The starting design was a 63-residue minibinder directed at a BolA family transcriptional regulator from Pseudomonadota. All structures and binding effects described here were predicted by computation, not measured experimentally.

Target sequence: MSIIYKVIEEKIINKLKPDVLIISDVSHLHKGHKGVLGMDLDETHFDIKIVSDIFINKSRIERQRIIYKLLKKELDERIHALSLDLSTVREDESKKN

Starting binder sequence: MKTIELEVLGIKAILDVSEEGNHYNYWLRLPNGDQRELIIDRKDVPNEGSLRELLEDVYREMQ

A model of the two together, with the target as the first chain:
Amino acid sequence: MSIIYKVIEEKIINKLKPDVLIISDVSHLHKGHKGVLGMDLDETHFDIKIVSDIFINKSRIERQRIIYKLLKKELDERIHALSLDLSTVREDESKKN
Amino acid sequence: MKTIELEVLGIKAILDVSEEGNHYNYWLRLPNGDQRELIIDRKDVPNEGSLRELLEDVYREMQ
Repeated sequence: MSIIYKVIEEKIINKLKPDVLIISDVSHLHKGHKGVLGMDLDETHFDIKIVSDIFINKSRIERQRIIYKLLKKELDERIHALSLDLSTVREDESKKN
Repeated sequence: MKTIELEVLGIKAILDVSEEGNHYNYWLRLPNGDQRELIIDRKDVPNEGSLRELLEDVYREMQ
């Protein structure tokens, strides 16, 4: 369990009350790519799935800005990349069909 | 906001691109309807080649 992972998880749970939250540190899949100062660190690349009805009636851009503002500190300090899958419960149920 | 097309592992991907702070925001769309929102530190994508490599990894994760 990593420090940044826990911070992301706590922030998302507290603010978005998700029905589904899946957070993956995928930094190991991107090792060797150029990054800030040429360093390859853990906790720099995250794949995050969030299912939350907070997203009802919010556009793609509005949903992204919610995540960006929530995680701005982590994005500025450590995270190089977020890959986001953001949906309502109904939208997520449509994908399972 | 700017729309670009890139070929990723033989697949024509469409991206909407914008900037916010020190990051690029990408909305990736594939021909089969799959999509993903990406927030990437600007320094990690200094050129199209780096973007293509990143998108190849994202595409593989989506499979």

The binder's fourth strand ran alongside the target, with Glu37, Ile39 and Asp41 making backbone hydrogen bonds to target Leu84, Leu82 and His80, respectively. Its second and third strands met the target's Arg60, Gln64, Arg65 and Tyr68, while its helix lay against target Leu29 and His30. This design was the first reference, and each later one was built from, and compared with, the best so far.

## Design 1: positions 37 and 57

Arginine in place of Glu37, with asparagine in place of Asp57, ranked worse. Glu37 had lain against target Arg60, and Asp57 had hydrogen-bonded to target His30. Repulsion between arginines is plausible, but no reliable pose emerged and neither mutation was tested alone.

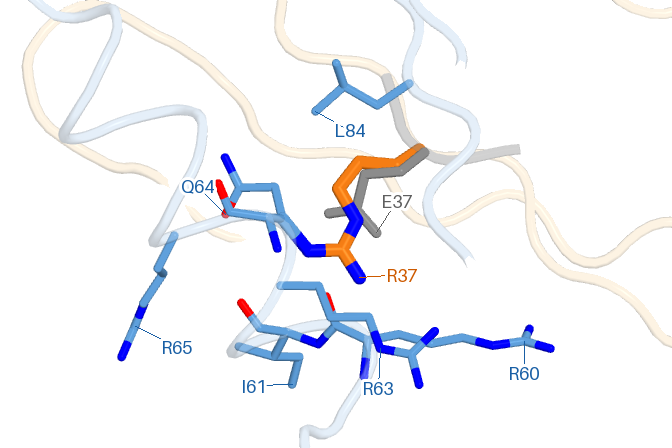
Arginine in place of Glu37 near target Arg60, Gln64 and Leu84, with the old side chain gray, the new one orange and target residues blue. Dashes in these pictures mark polar contacts in a single prediction; some don't hold up in repeat predictions, and the text doesn't count them.

## Design 2: positions 41 and 53

Proline in place of Asp41 and methionine in place of Glu53 were together strongly favored by the calculation. Proline, lacking an amide hydrogen, gave up the backbone bond to target His80 but packed against both His80 and Leu75. Met53 settled against target His33, which glutamate had only grazed. Added nonpolar contact may explain the gain, though the two contributions could not be separated. This design became the reference.

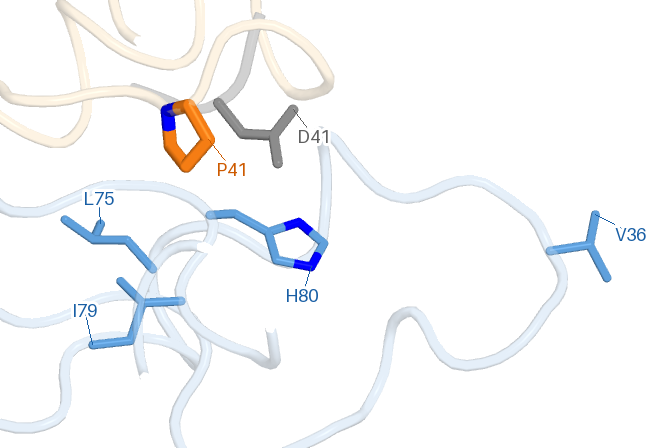
Proline in place of Asp41, with target Leu75, Ile79 and His80.

## Design 3: position 36

With serine in place of Arg36, the binder was predicted to bind more weakly. Serine kept a hydrogen bond to target Ser83 but lost the salt bridge to Asp47 and the packing on Ser83, Leu84 and Asp85. This acidic patch appeared to suit a long, positive side chain.

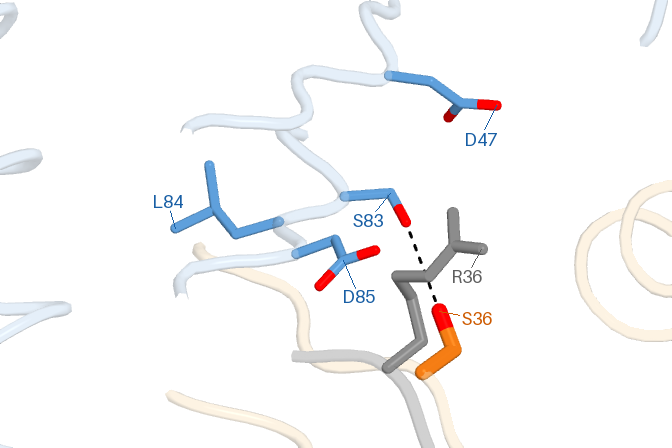
Serine in place of Arg36, with target Asp47, Ser83, Leu84 and Asp85.

## Design 4: position 41

Isoleucine in place of Pro41 ranked far worse. Proline had rested on target Leu75 and His80, whereas the variant could not be placed with confidence. Nonpolar character alone was apparently insufficient, and proline's compact ring or constrained backbone may have mattered.

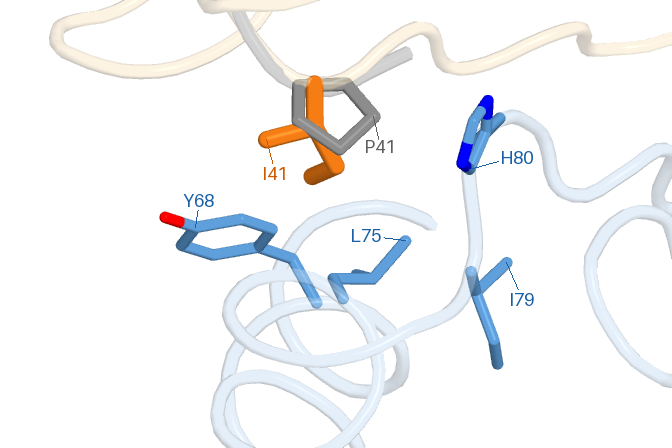
Isoleucine in place of Pro41, laid onto the earlier design's pose, with target Leu75, Ile79 and His80.

## Design 5: positions 43 and 57

The calculation strongly disfavored leucine in place of Lys43 combined with tyrosine in place of Asp57. Lys43 had just brushed target Leu75 and Asp76, while Asp57 had packed on target Leu29 and His30 and hydrogen-bonded to His33. Tyrosine may have crowded that site, but without a dependable pose the cause remained open.

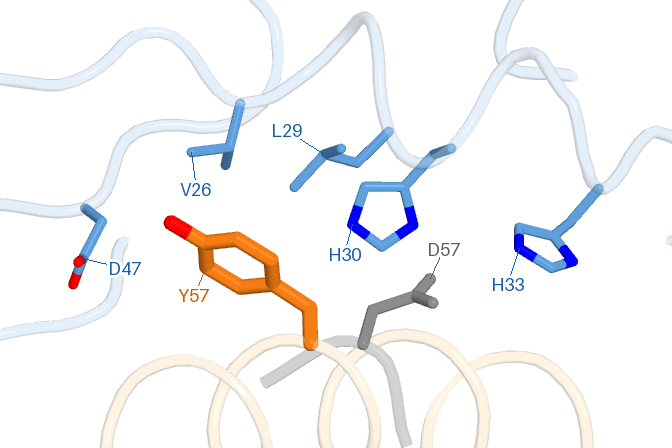
Tyrosine in place of Asp57, with target Leu29, His30 and His33.

## Design 6: position 38

Serine in place of Leu38 was predicted to bind much more weakly. Leucine had packed against target Ser83 in the middle of the paired strands, and the variant had no well-defined binding mode. A small polar group probably could not replace that nonpolar support.

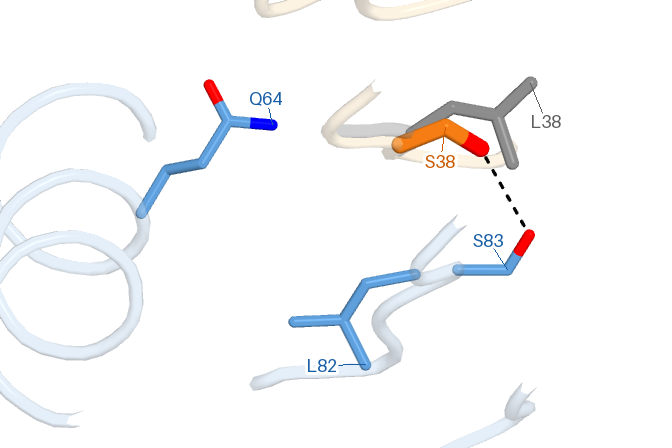
Serine in place of Leu38, with target Leu82 and Ser83.

## Design 7: position 57

Alanine in place of Asp57 ranked better. It still packed on target Leu29 and His30, although the hydrogen bond to His33 disappeared. Elsewhere, binder Glu61 gained a hydrogen bond to target Ser83 as binder Arg36 lost its own. A small, helix-favoring residue may have helped by removing a charge beside the target's leucine. The mutation was carried forward.

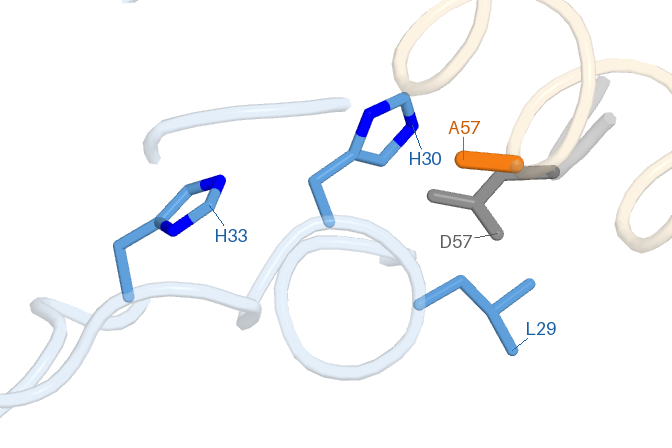
Alanine in place of Asp57, with target Leu29, His30 and His33.

## Design 8: position 61

Valine in place of Glu61 was predicted to bind more tightly. Glutamate had packed on target Val26 and Leu29 and hydrogen-bonded to His30 and Ser83, but it also sat near the like charge of Asp47. Valine instead packed against Asp47, and binder Leu38 and Leu54 gained contact with target Ser83 and Ala81, respectively. Relief of repulsion likely outweighed the lost hydrogen bonds. This design became the reference.

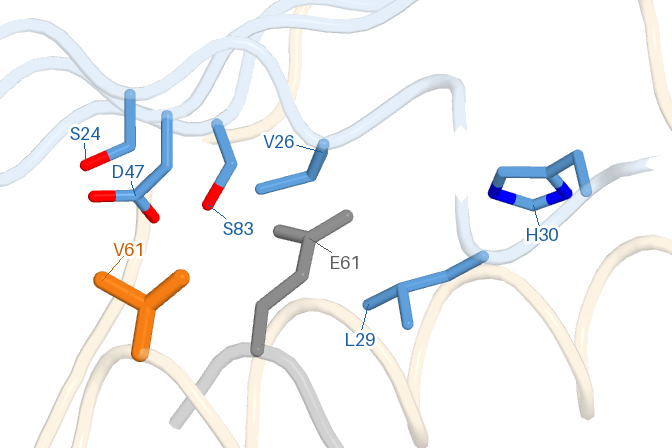
Valine in place of Glu61, with target Val26, Leu29, His30, Asp47 and Ser83.

## Design 9: position 39

Alanine in place of Ile39 ranked far worse. The backbone bond to target Leu82 and contact with Tyr68 survived, but the methyl group no longer reached Leu75 or Leu84. Strand pairing evidently needed support from a side chain large enough to fill this hydrophobic site.

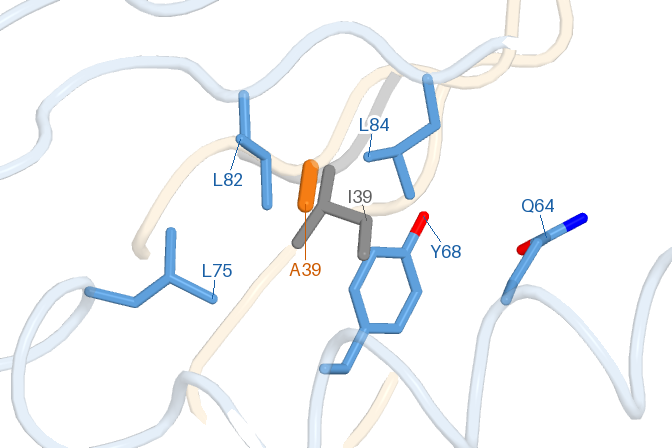
Alanine in place of Ile39, with target Tyr68, Leu75, Leu82 and Leu84.

## Design 10: position 54

Arginine in place of Leu54 was strongly disfavored by the calculation. Packing on target His30 and Ala81 gave way to a hydrogen bond with the target's His80 backbone, and binder Pro41 lost contact with target Leu75. The new bond seemed poor compensation for putting a charge where leucine had fitted.

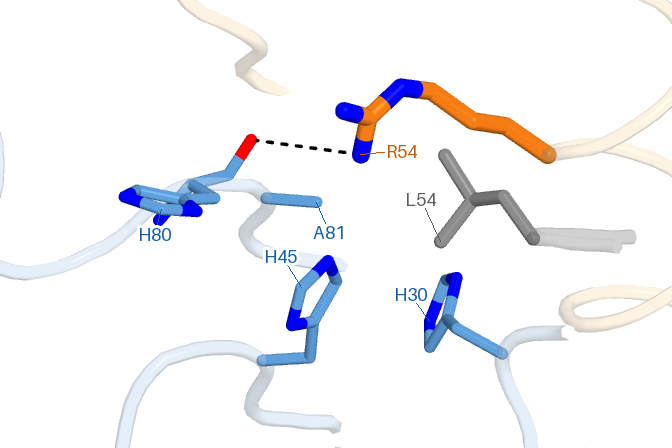
Arginine in place of Leu54, with target His30, His80 and Ala81.

## Design 11: position 38

Much weaker binding was predicted for histidine in place of Leu38. Histidine still lay against target Ser83, so the contacts did not explain the loss. As with serine, greater polarity may have been poorly tolerated.

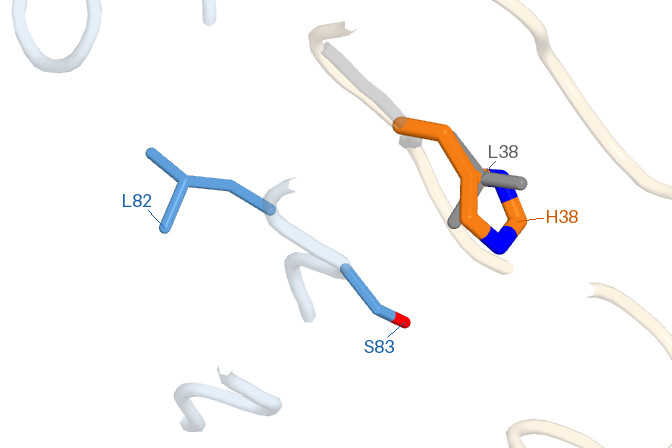
Histidine in place of Leu38, with target Leu82 and Ser83.

## Design 12: positions 39 and 54

Lysine in place of both Ile39 and Leu54 ranked far worse. The original residues had covered target Tyr68, Leu75 and Leu84, and target His30 and Ala81, respectively. No trustworthy pose remained. Burying charge at either site could be costly, but their shares of the loss were unknown.

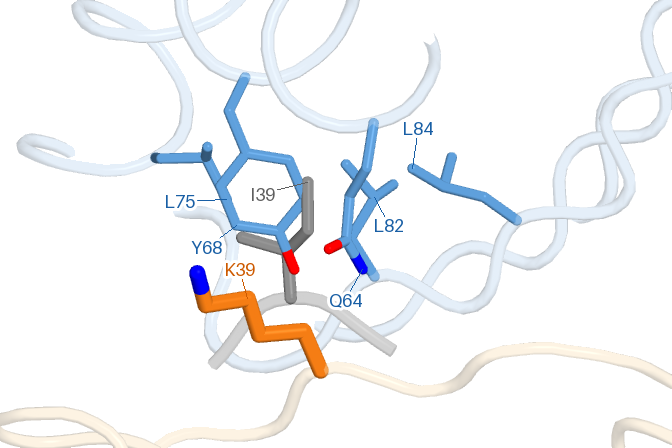
Lysine in place of Ile39, with target Tyr68, Leu75, Leu82 and Leu84.

## Design 13: position 38

For glutamate in place of Leu38, the calculation predicted far weaker binding. The position that had packed on target Ser83 now carried a charge, and the complex was not confidently modelled. Serine, histidine and glutamate together suggested a need for a nonpolar side chain here.

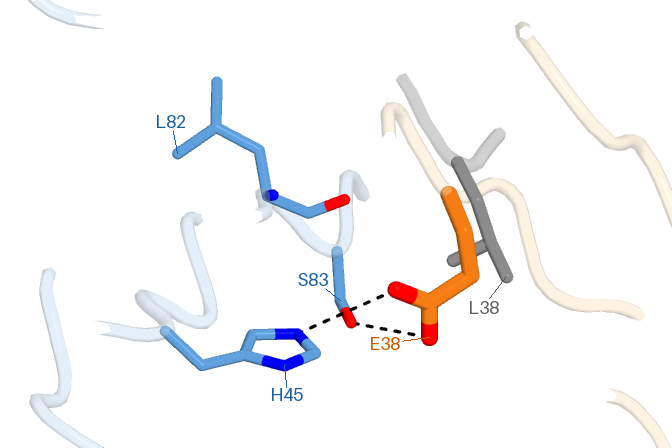
Glutamate in place of Leu38, with target His45, Leu82 and Ser83.

## Design 14: positions 37 and 41

Phenylalanine in place of Glu37, with valine in place of Pro41, was strongly disfavored by the calculation. The binder adopted a different pose. Phe37 packed on target Gln64 and Leu84, without glutamate's salt bridge to Arg60 or backbone bond to Leu84. Val41 scarcely reached target His80 and Ala81 and lacked proline's contact with Leu75. Either mutation could have unsettled the strand.

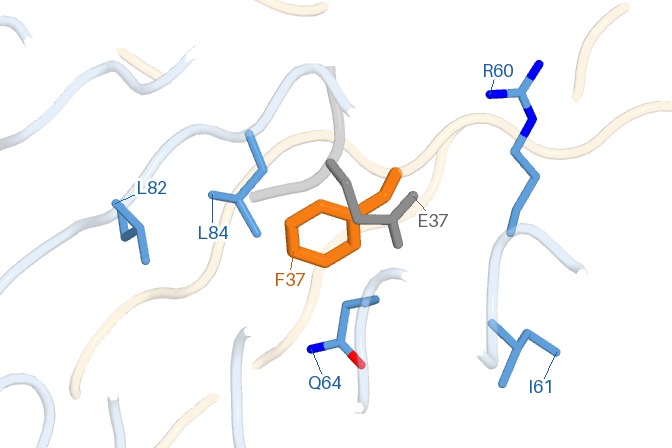
Phenylalanine in place of Glu37, with target Arg60, Gln64 and Leu84.

## Design 15: positions 36 and 37

Glutamate in place of Arg36 and phenylalanine in place of Glu37 together ranked far worse. The pair removed the side chains that had formed salt bridges to target Asp47, Asp85 and Arg60. Glu36 might also have been repelled by the aspartates, although the pose was too uncertain to tell.

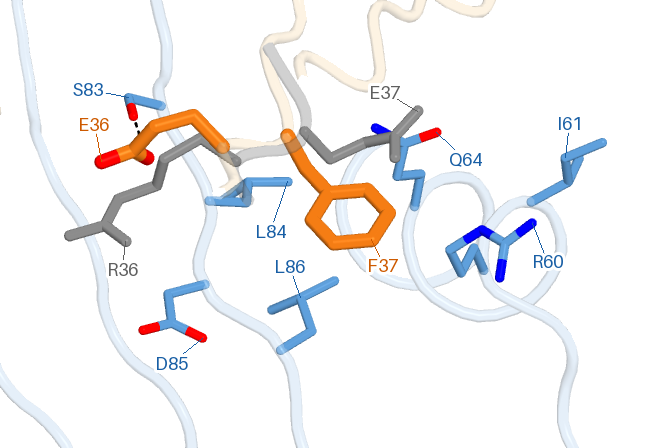
Glutamate in place of Arg36 and phenylalanine in place of Glu37, with target Arg60, Leu84 and Asp85.

## Design 16: position 25

Histidine in place of Asn25 was predicted to bind more weakly. It retained asparagine's packing on target Gln64, added a hydrogen bond to it and reached Tyr68. However, binder Ile39, Pro41 and Leu54 lost contact with target Leu84, Leu75 and Ala81, respectively. The local gain may have come at the expense of central packing.

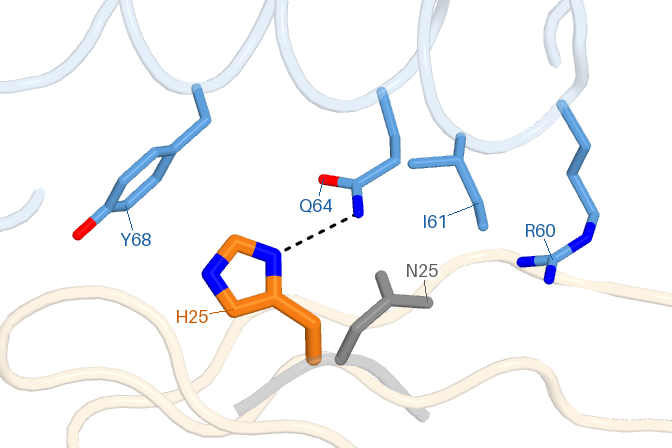
Histidine in place of Asn25, with target Gln64 and Tyr68.

## Design 17: position 43

The calculation disfavored glutamate in place of Lys43. Lysine had lightly touched target Leu75 and Asp76, whereas glutamate made no lasting contact, and binder Pro41 and Leu54 again lost some packing. Charge reversal near target Asp76 was a possible cause.

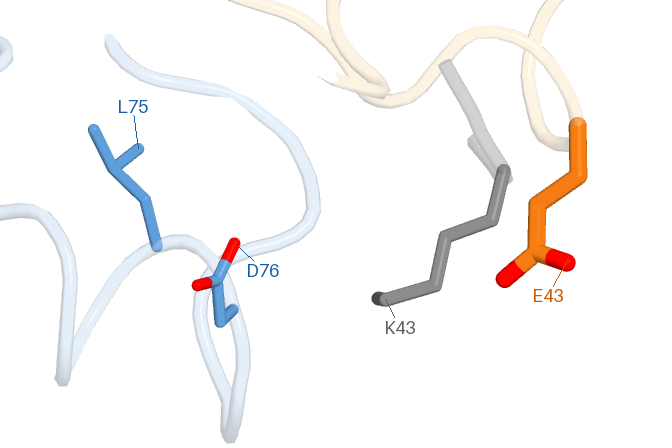
Glutamate in place of Lys43, with target Leu75 and Asp76.

## Final design and target preferences

Design 8 was the best overall. Carrying Pro41, Met53, Ala57 and Val61, it ranked far better than the start and had a confidently predicted interface.

Final binder sequence: MKTIELEVLGIKAILDVSEEGNHYNYWLRLPNGDQRELIIPRKDVPNEGSLRMLLEAVYRVMQ

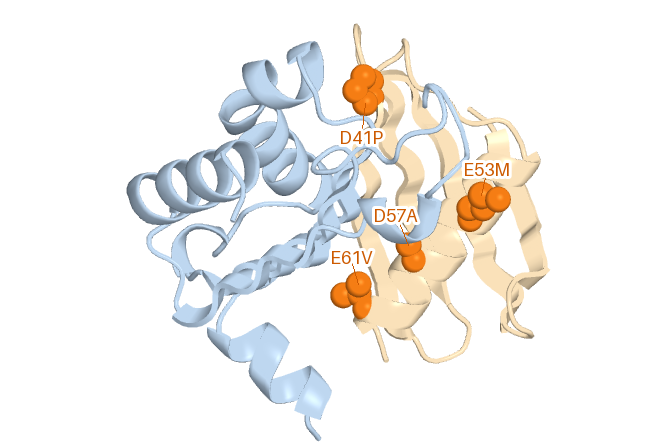
The final complex, with the target pale blue, the binder pale orange and side chains that differ from the start as orange spheres.

The predictions favored a binder strand paired with target Leu82 and Leu84 and supported by nonpolar side chains: Ile39 against target Tyr68, Leu75 and Leu84, Leu38 against Ser83, and Pro41 against Leu75 and His80. Complementary charges lay alongside, with binder Arg36 facing target Asp47 and Asp85, and binder Glu37, never mutated alone, facing target Arg60.

On the binder helix, the calculation preferred Leu54 against target His30 and Ala81, a small Ala57 beside target Leu29, and an uncharged Val61 next to target Asp47. Met53 on target His33 was favored only as part of a pair with Pro41. The predictions argued against polar or charged residues at binder positions 38 and 54, shortening Arg36 or Ile39, branched replacements for Pro41, acidic groups near target Asp47 or Asp76, and extra peripheral contacts gained at the cost of central packing.